# Designing a helical minibinder against DNA phosphorothioation-associated protein 4

The residue to notice first on this target, the gammaproteobacterial DNA phosphorothioation-associated protein 4, is a phenylalanine that one of its helices presents to the binder. Around it lie more greasy side chains, and around those a rim of charged ones. Structures and binding outcomes alike were computed from predicted complexes; nothing here was measured.

Target sequence: MSDVQADSVNWRTIGVKRERNHDALIARLSADNKSIFQYLKDLMVFAAMVGYSRGERREVEGDTVEIILETYATDEKDGFIYLLGLLEHRDGHILKDQNLRKCVEVFEGYCNAGLYIIEGWLDDNPGDPSGIETLLHNIYSEMIENESSDETSNEEIEIEV

Starting design, a 63-residue minibinder: MIDYFLYSIFSDHLELFIEAVESKDSGLSEEEKEERRKSIIKLYEDLNVDKEEYEKYIEELEK

The predicted pose of the binder on its target:
Amino acid sequence: MSDVQADSVNWRTIGVKRERNHDALIARLSADNKSIFQYLKDLMVFAAMVGYSRGERREVEGDTVEIILETYATDEKDGFIYLLGLLEHRDGHILKDQNLRKCVEVFEGYCNAGLYIIEGWLDDNPGDPSGIETLLHNIYSEMIENESSDETSNEEIEIEV
Amino acid sequence: MIDYFLYSIFSDHLELFIEAVESKDSGLSEEEKEERRKSIIKLYEDLNVDKEEYEKYIEELEK
Repeated sequence: MSDVQADSVNWRTIGVKRERNHDALIARLSADNKSIFQYLKDLMVFAAMVGYSRGERREVEGDTVEIILETYATDEKDGFIYLLGLLEHRDGHILKDQNLRKCVEVFEGYCNAGLYIIEGWLDDNPGDPSGIETLLHNIYSEMIENESSDETSNEEIEIEV
Repeated sequence: MIDYFLYSIFSDHLELFIEAVESKDSGLSEEEKEERRKSIIKLYEDLNVDKEEYEKYIEELEK
């Protein structure tokens, strides 16, 4: 099949999709180089980690837009996409160029769920117009919850002198 | 910091990532391994830088 993209085409052109209904969030958090997220890819990676931290994935549906995987690869942030794919599939073969679309699909799902979660955070705190305090507060809460799921180290470390 | 949140989630999985890339069983070509190594190196470097920012943030919250 000479027109099969995965077999003969540079993996850098794989599209990473998002739903257009997040455009208002993106405009708020990543409009320009003074925004909380200087580049859209930074917001997308953040959203995917939020979704992963919550264990939530949500299929990308409806009107979509995409940016190519090369955009992430420019500063090596594509590694987060590969790691999520590896964690889902548990098979190093997923890292082959021909399988990277499968990693992208995993990332897209976590990213979409994360974007909805972030929108909820902002909706619940309308008194923070920039959103930066809201994001920092919720990130801190996420990290505390993740640490408390450690079985042993929290009890010994938190006991102070 | 936002960056430390990202890398702290994946710090425990870094060994899995390295093993998957370097394993003969994965069947990655040398070119594929080299591309994946770029991301591994960057992730490792960013973990070290962003840990200091996270610790500063925690100190501010404890005031």

That phenylalanine is F80 of the target. Near it sit the target's V45, F46, M49, L83, L86 and L87, with R12, K96, D97 and D150 among the charged residues further out. The binder has three helices. In the starting model, helix 1 laid I2, F5, L6, I9, F10, H13, L16, F17 and A20 against the greasy surface. A loop (S26, G27, L28) ran past the target's G92, H93 and K96. Helix 2 brought polar and charged residues, including E32 and R36, which formed salt bridges with the target's K96 and D97. Helix 3 added lighter contacts through Y54, I58 and L61.

Each candidate below made one substitution in the current lead. A substitution was kept only if its candidate ranked higher; otherwise the lead stayed as it was.

1. The first candidate carried G27F, in the loop between helices 1 and 2. Glycine has no side chain, and G27 met the target only through a hydrogen bond from its own backbone to K96. Computed binding stayed about level, so glycine was retained. F27 kept the backbone hydrogen bond and added contacts with the target's H93, E160 and V161, while L61 of the binder lost its contact with Y140. The extra aromatic surface probably brought little net gain.

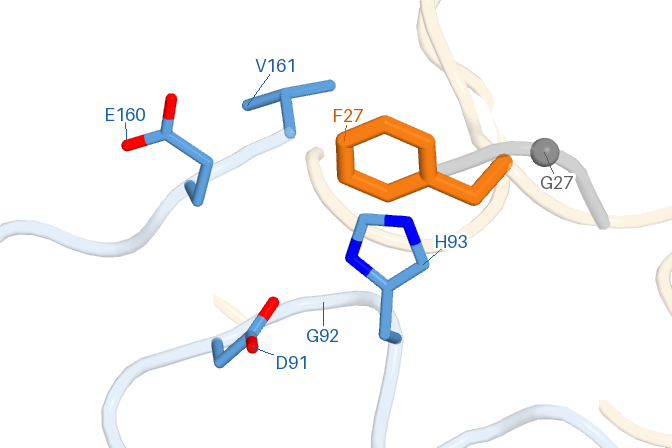
Close-up of G27F, with the old side chain gray, the new one orange and the target's residues, among them H93, E160 and V161, blue. Only one of the repeated predictions is pictured each time, with dashes for its possible hydrogen bonds; some don't hold up in repeat predictions, and the text doesn't count them.

2. Next came Y57K, on helix 3. Y57 made only a glancing contact with the target's L136. The candidate ranked level with the current lead, and tyrosine stayed. K57 had no lasting contact with the target, though L43 of the binder now touched G79. A likely reading is that a side chain with so little contact had little to lose.

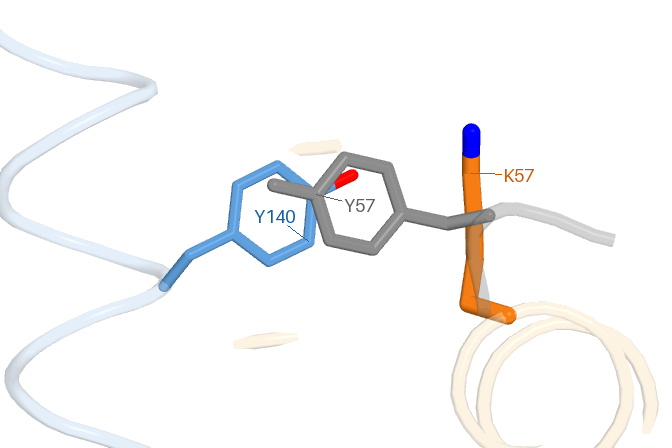
Close-up of Y57K, with the old binder laid onto the new pose and the target's Y140 drawn.

3. The third candidate tested Y7V on helix 1, replacing a large aromatic side chain with a small greasy one. In the lead, Y7 had no lasting contact with the target. As a predicted binder, the candidate was neither better nor poorer, and the substitution was dropped. V7 made no lasting contact either. F10 lost its contacts with the target's M49 and L84, apparently at no cost to the ranking.

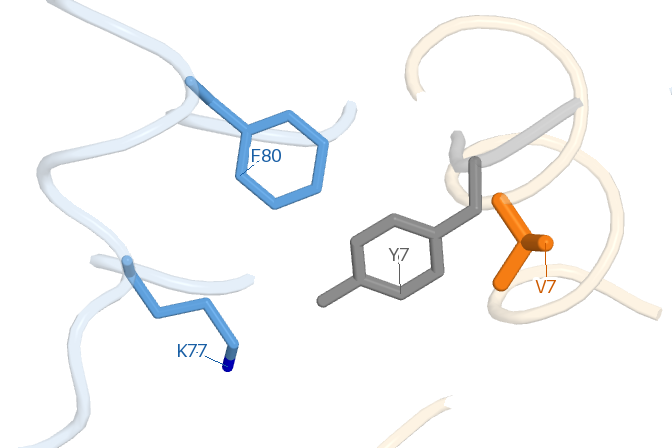
Close-up of Y7V, with the target's K77 and F80 drawn.

4. I58F put a larger, aromatic side chain on helix 3, where I58 had rested against the target's Y140. Predicted binding hardly moved, and isoleucine was kept. F58 did not hold the contact with Y140, and L61 lost its own contact there, as did F10 with M49 and L84. Added size evidently did not guarantee added contact.

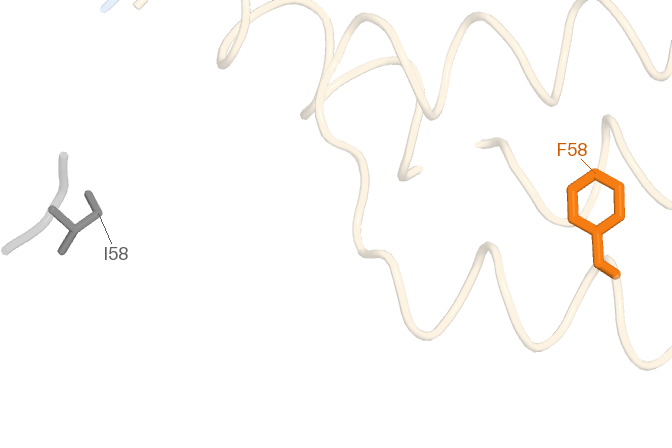
Close-up of I58F, with the old binder laid onto the new pose; no target residue is close enough to be drawn.

5. The same position was then taken the other way with I58G, which removed the side chain that had touched Y140. Again the candidate ranked about even with the lead, which did not change. G58 only grazed Y140, while M1 and Y54 of the binder moved into contact with that tyrosine, and M1 also reached M143. These neighbours may have made up for the missing side chain. With both a larger and a smaller residue tolerated, position 58 looked permissive.

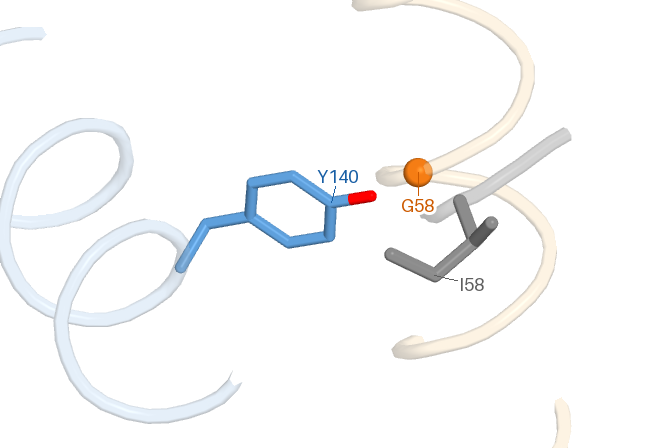
Close-up of I58G, with the target's Y140 drawn.

6. S26H changed the loop again. S26 touched the target's G92 and made a hydrogen bond from its backbone to H93. No real difference in rank followed, and serine stayed. The binder shifted in the model: H26 had no lasting contact, L6 and F10 lost some of theirs, and L16, F17 and A20 gained others. Because the whole pose moved, the contacts do not isolate what histidine itself did.

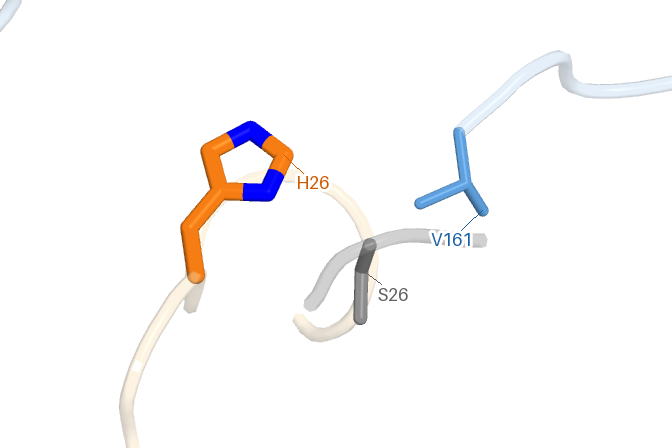
Close-up of S26H, with the old binder laid onto the new pose and the target's V161 drawn.

7. On helix 1, H13T replaced a histidine that lay against the target's L83 and L87. The computed ranking was essentially unchanged, so histidine remained. T13 kept L87 but lost L83, as expected of a smaller side chain. Elsewhere, L43 gained G79 and L61 lost Y140.

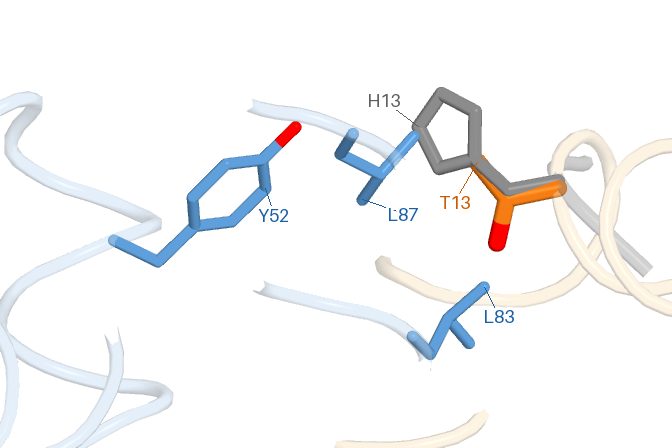
Close-up of H13T, with the target's Y52, L83 and L87 drawn.

8. E35I, on helix 2, exchanged a charged side chain for a greasy one. E35 had formed a salt bridge with the target's R12. The candidate came out on a par with the lead, and glutamate was kept. I35 gave up the salt bridge and rested against W11 instead. One kind of contact seems to have been traded for another, charge pairing for greasy packing.

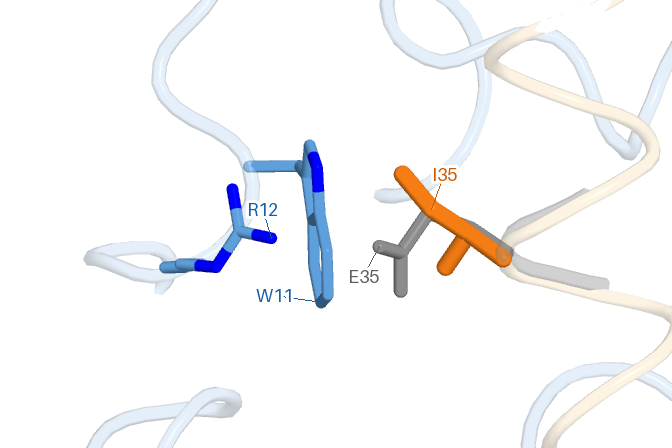
Close-up of E35I, with the target's W11 and R12 drawn.

9. D12K reversed the charge at a helix 1 position where the aspartate had no lasting contact with the target. Computed binding went up, and D12K became part of the current lead. K12 formed a salt bridge with the target's D150. The likely reason is simple: a positive side chain suits an acidic neighbour better than a negative one does. F10 again lost M49 and L84, this time in a candidate that ranked higher.

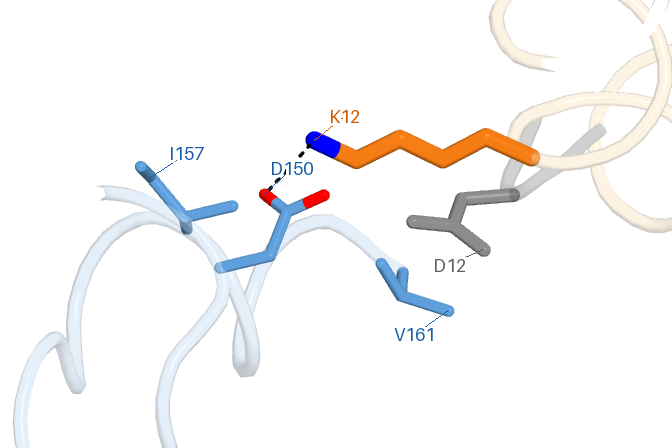
Close-up of D12K, with the target's D150, I157 and V161 drawn.

10. With K12 in place, F17Y was tried further along helix 1. F17 lay against the target's G79, Y82 and L95. This candidate was the better predicted binder, and the lead now carried D12K and F17Y. Y17 held on to Y82 and touched L83 and L86 in place of G79 and L95. Tyrosine keeps the aromatic ring and adds a polar hydroxyl, which may suit this mixed surface, though the contacts do not show the hydroxyl at work.

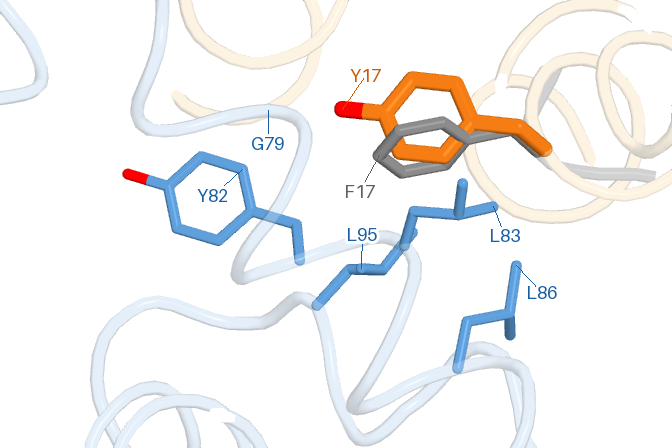
Close-up of F17Y, with the target's G79, Y82, L83, L86 and L95 drawn.

11. L43V trimmed a greasy side chain on helix 2. L43 had touched F80 in the starting model, but in the current lead it had no lasting contact with the target. The candidate ranked higher, and L43V joined D12K and F17Y. V43 made no lasting contact either, so the interface offers no explanation for the gain.

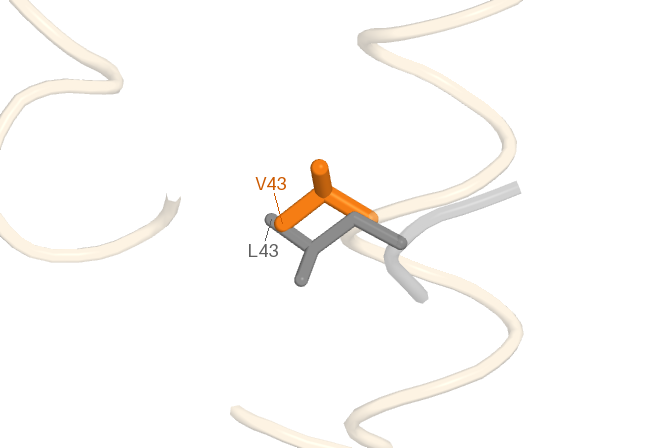
Close-up of L43V; no target residue is close enough to be drawn.

12. Position 13 was revisited in this new lead with H13S. Here H13 made a hydrogen bond to the target's Y52 as well as touching L83 and L87. Predicted binding fell a long way, and histidine stayed. S13 still reached both leucines but lost the hydrogen bond to Y52, and L6 lost V45 and F46. The missing hydrogen bond may have contributed. The earlier threonine had cost nothing, but it was tested in a lead whose histidine did not show that bond.

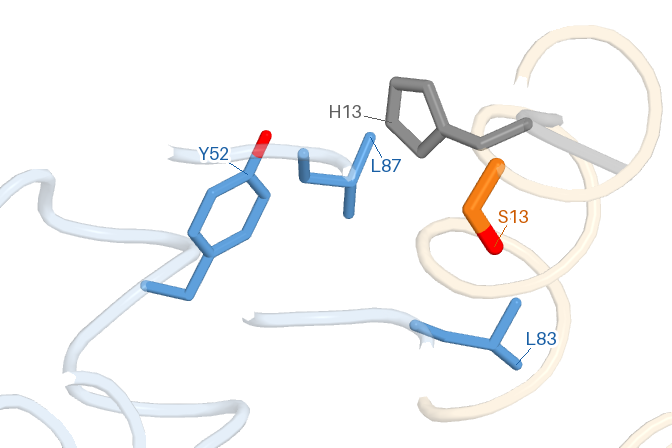
Close-up of H13S, with the target's Y52, L83 and L87 drawn.

13. F10I removed an aromatic ring from the middle of helix 1, where F10 touched G79, F80 and L83 of the target. The result was a poorer predicted binder, and phenylalanine was retained. I10 kept F80 and L83 but lost G79, while the hydrogen bond from S39 moved from the backbone of G79 to D78. Isoleucine's smaller, non-aromatic side chain probably filled this spot less well.

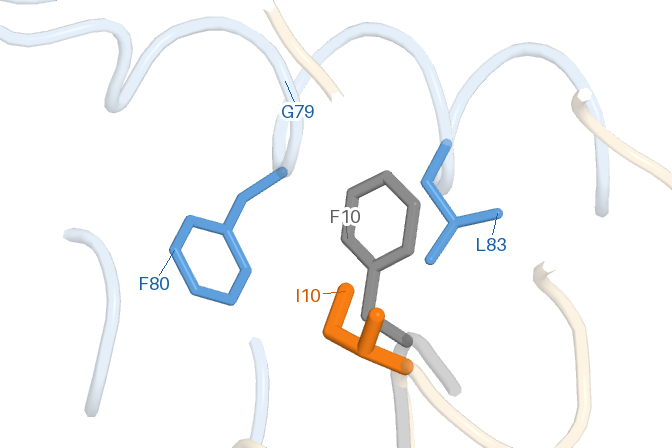
Close-up of F10I, with the target's G79, F80 and L83 drawn.

14. L6E placed a negative charge among greasy neighbours. L6 had rested against the target's V45, F46, M49 and F80. Surprisingly, the candidate ranked about the same as the lead, which was left alone. E6 lost V45 but kept the other three, and its side chain made a hydrogen bond to the backbone of F46. That polar contact may have helped offset the cost of the charge.

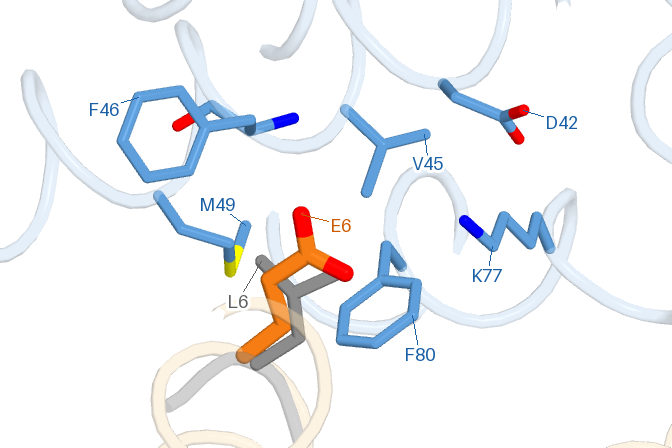
Close-up of L6E, with target residues including V45, F46, M49 and F80 drawn.

15. F5L shortened one of the most heavily engaged side chains on helix 1. F5 touched the target's F46, M49, V50, I139 and M143. Computed binding dropped sharply, and the phenylalanine was kept. L5 only brushed I139 and M143, and H13 lost its hydrogen bond to Y52. Leucine is greasy too, so the loss of size and aromatic surface is the likelier problem.

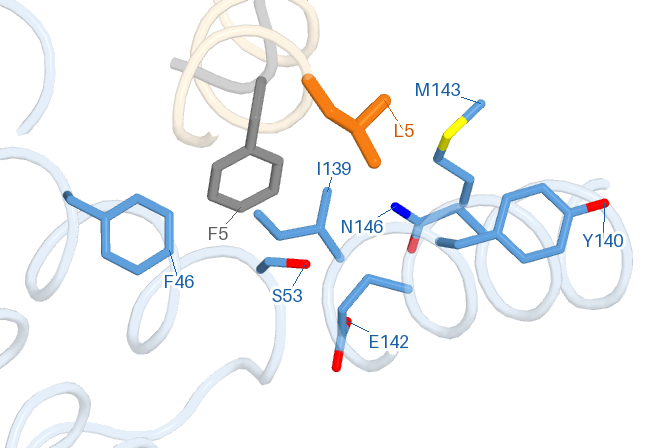
Close-up of F5L, with target residues including F46, I139 and M143 drawn.

16. D3W brought a large aromatic side chain to the start of helix 1, where D3 had only grazed the target's K77. The candidate ranked far lower, and the lead was unchanged. W3 did gain contacts, with D42, K77 and F80, but M1 lost I139, L6 lost F46 and Y7 lost F80. The bulk of tryptophan may have disturbed neighbours that were already well placed.

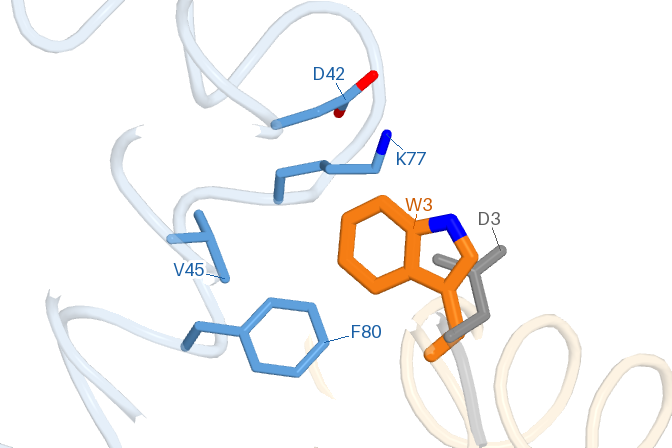
Close-up of D3W, with the target's D42, V45, K77 and F80 drawn.

The overall best was therefore the lead carrying D12K, F17Y and L43V. It ranked far higher than the starting design, and its modelled interface is a confident one.

Final design: MIDYFLYSIFSKHLELYIEAVESKDSGLSEEEKEERRKSIIKVYEDLNVDKEEYEKYIEELEK

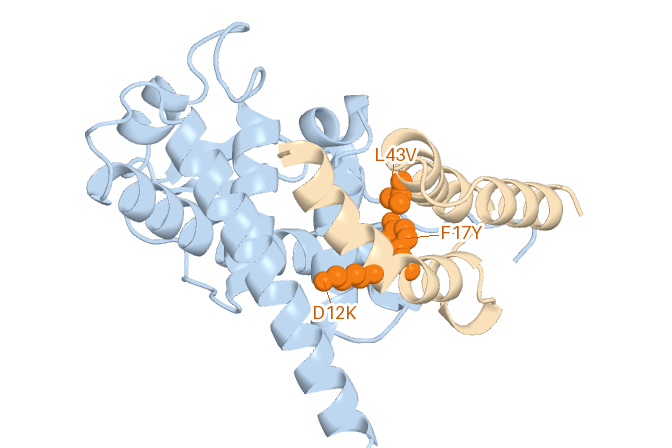
The whole final complex, with the target pale blue, the binder pale orange and the side chains that differ from the start shown as orange spheres.

What does this target want from a binder? The predictions favor a first helix that carries most of the interface. Position 5 needs a large aromatic side chain against the target's F46, M49, V50, I139 and M143, and leucine was a poor substitute. Position 10 also favors phenylalanine, near G79, F80 and L83, over isoleucine. Position 17 favors an aromatic residue as well, with tyrosine ahead of phenylalanine beside Y82, L83 and L86.

Charge matters at the rim. Lysine at position 12 suits the target's D150, where aspartate had nothing to pair with. In the final model, E32 and R36 still pair with K96 and D97, but neither was varied, so their importance is untested. Position 35 accepted either a charged or a greasy residue.

Histidine is the safer choice at position 13: serine was much worse in the later lead, although threonine was neutral in the earlier one. Valine is favored at position 43 for reasons the contacts do not reveal. Positions 7, 26, 27, 57 and 58 tolerated the changes tried in the starting design, and position 6 accepted even glutamate in the later lead.

The predictions advise against shrinking the aromatic residues at 5 and 10, and against forcing tryptophan in at position 3. They also warn against counting contacts: tryptophan gained several and ranked far lower, while valine at 43 gained none and ranked higher.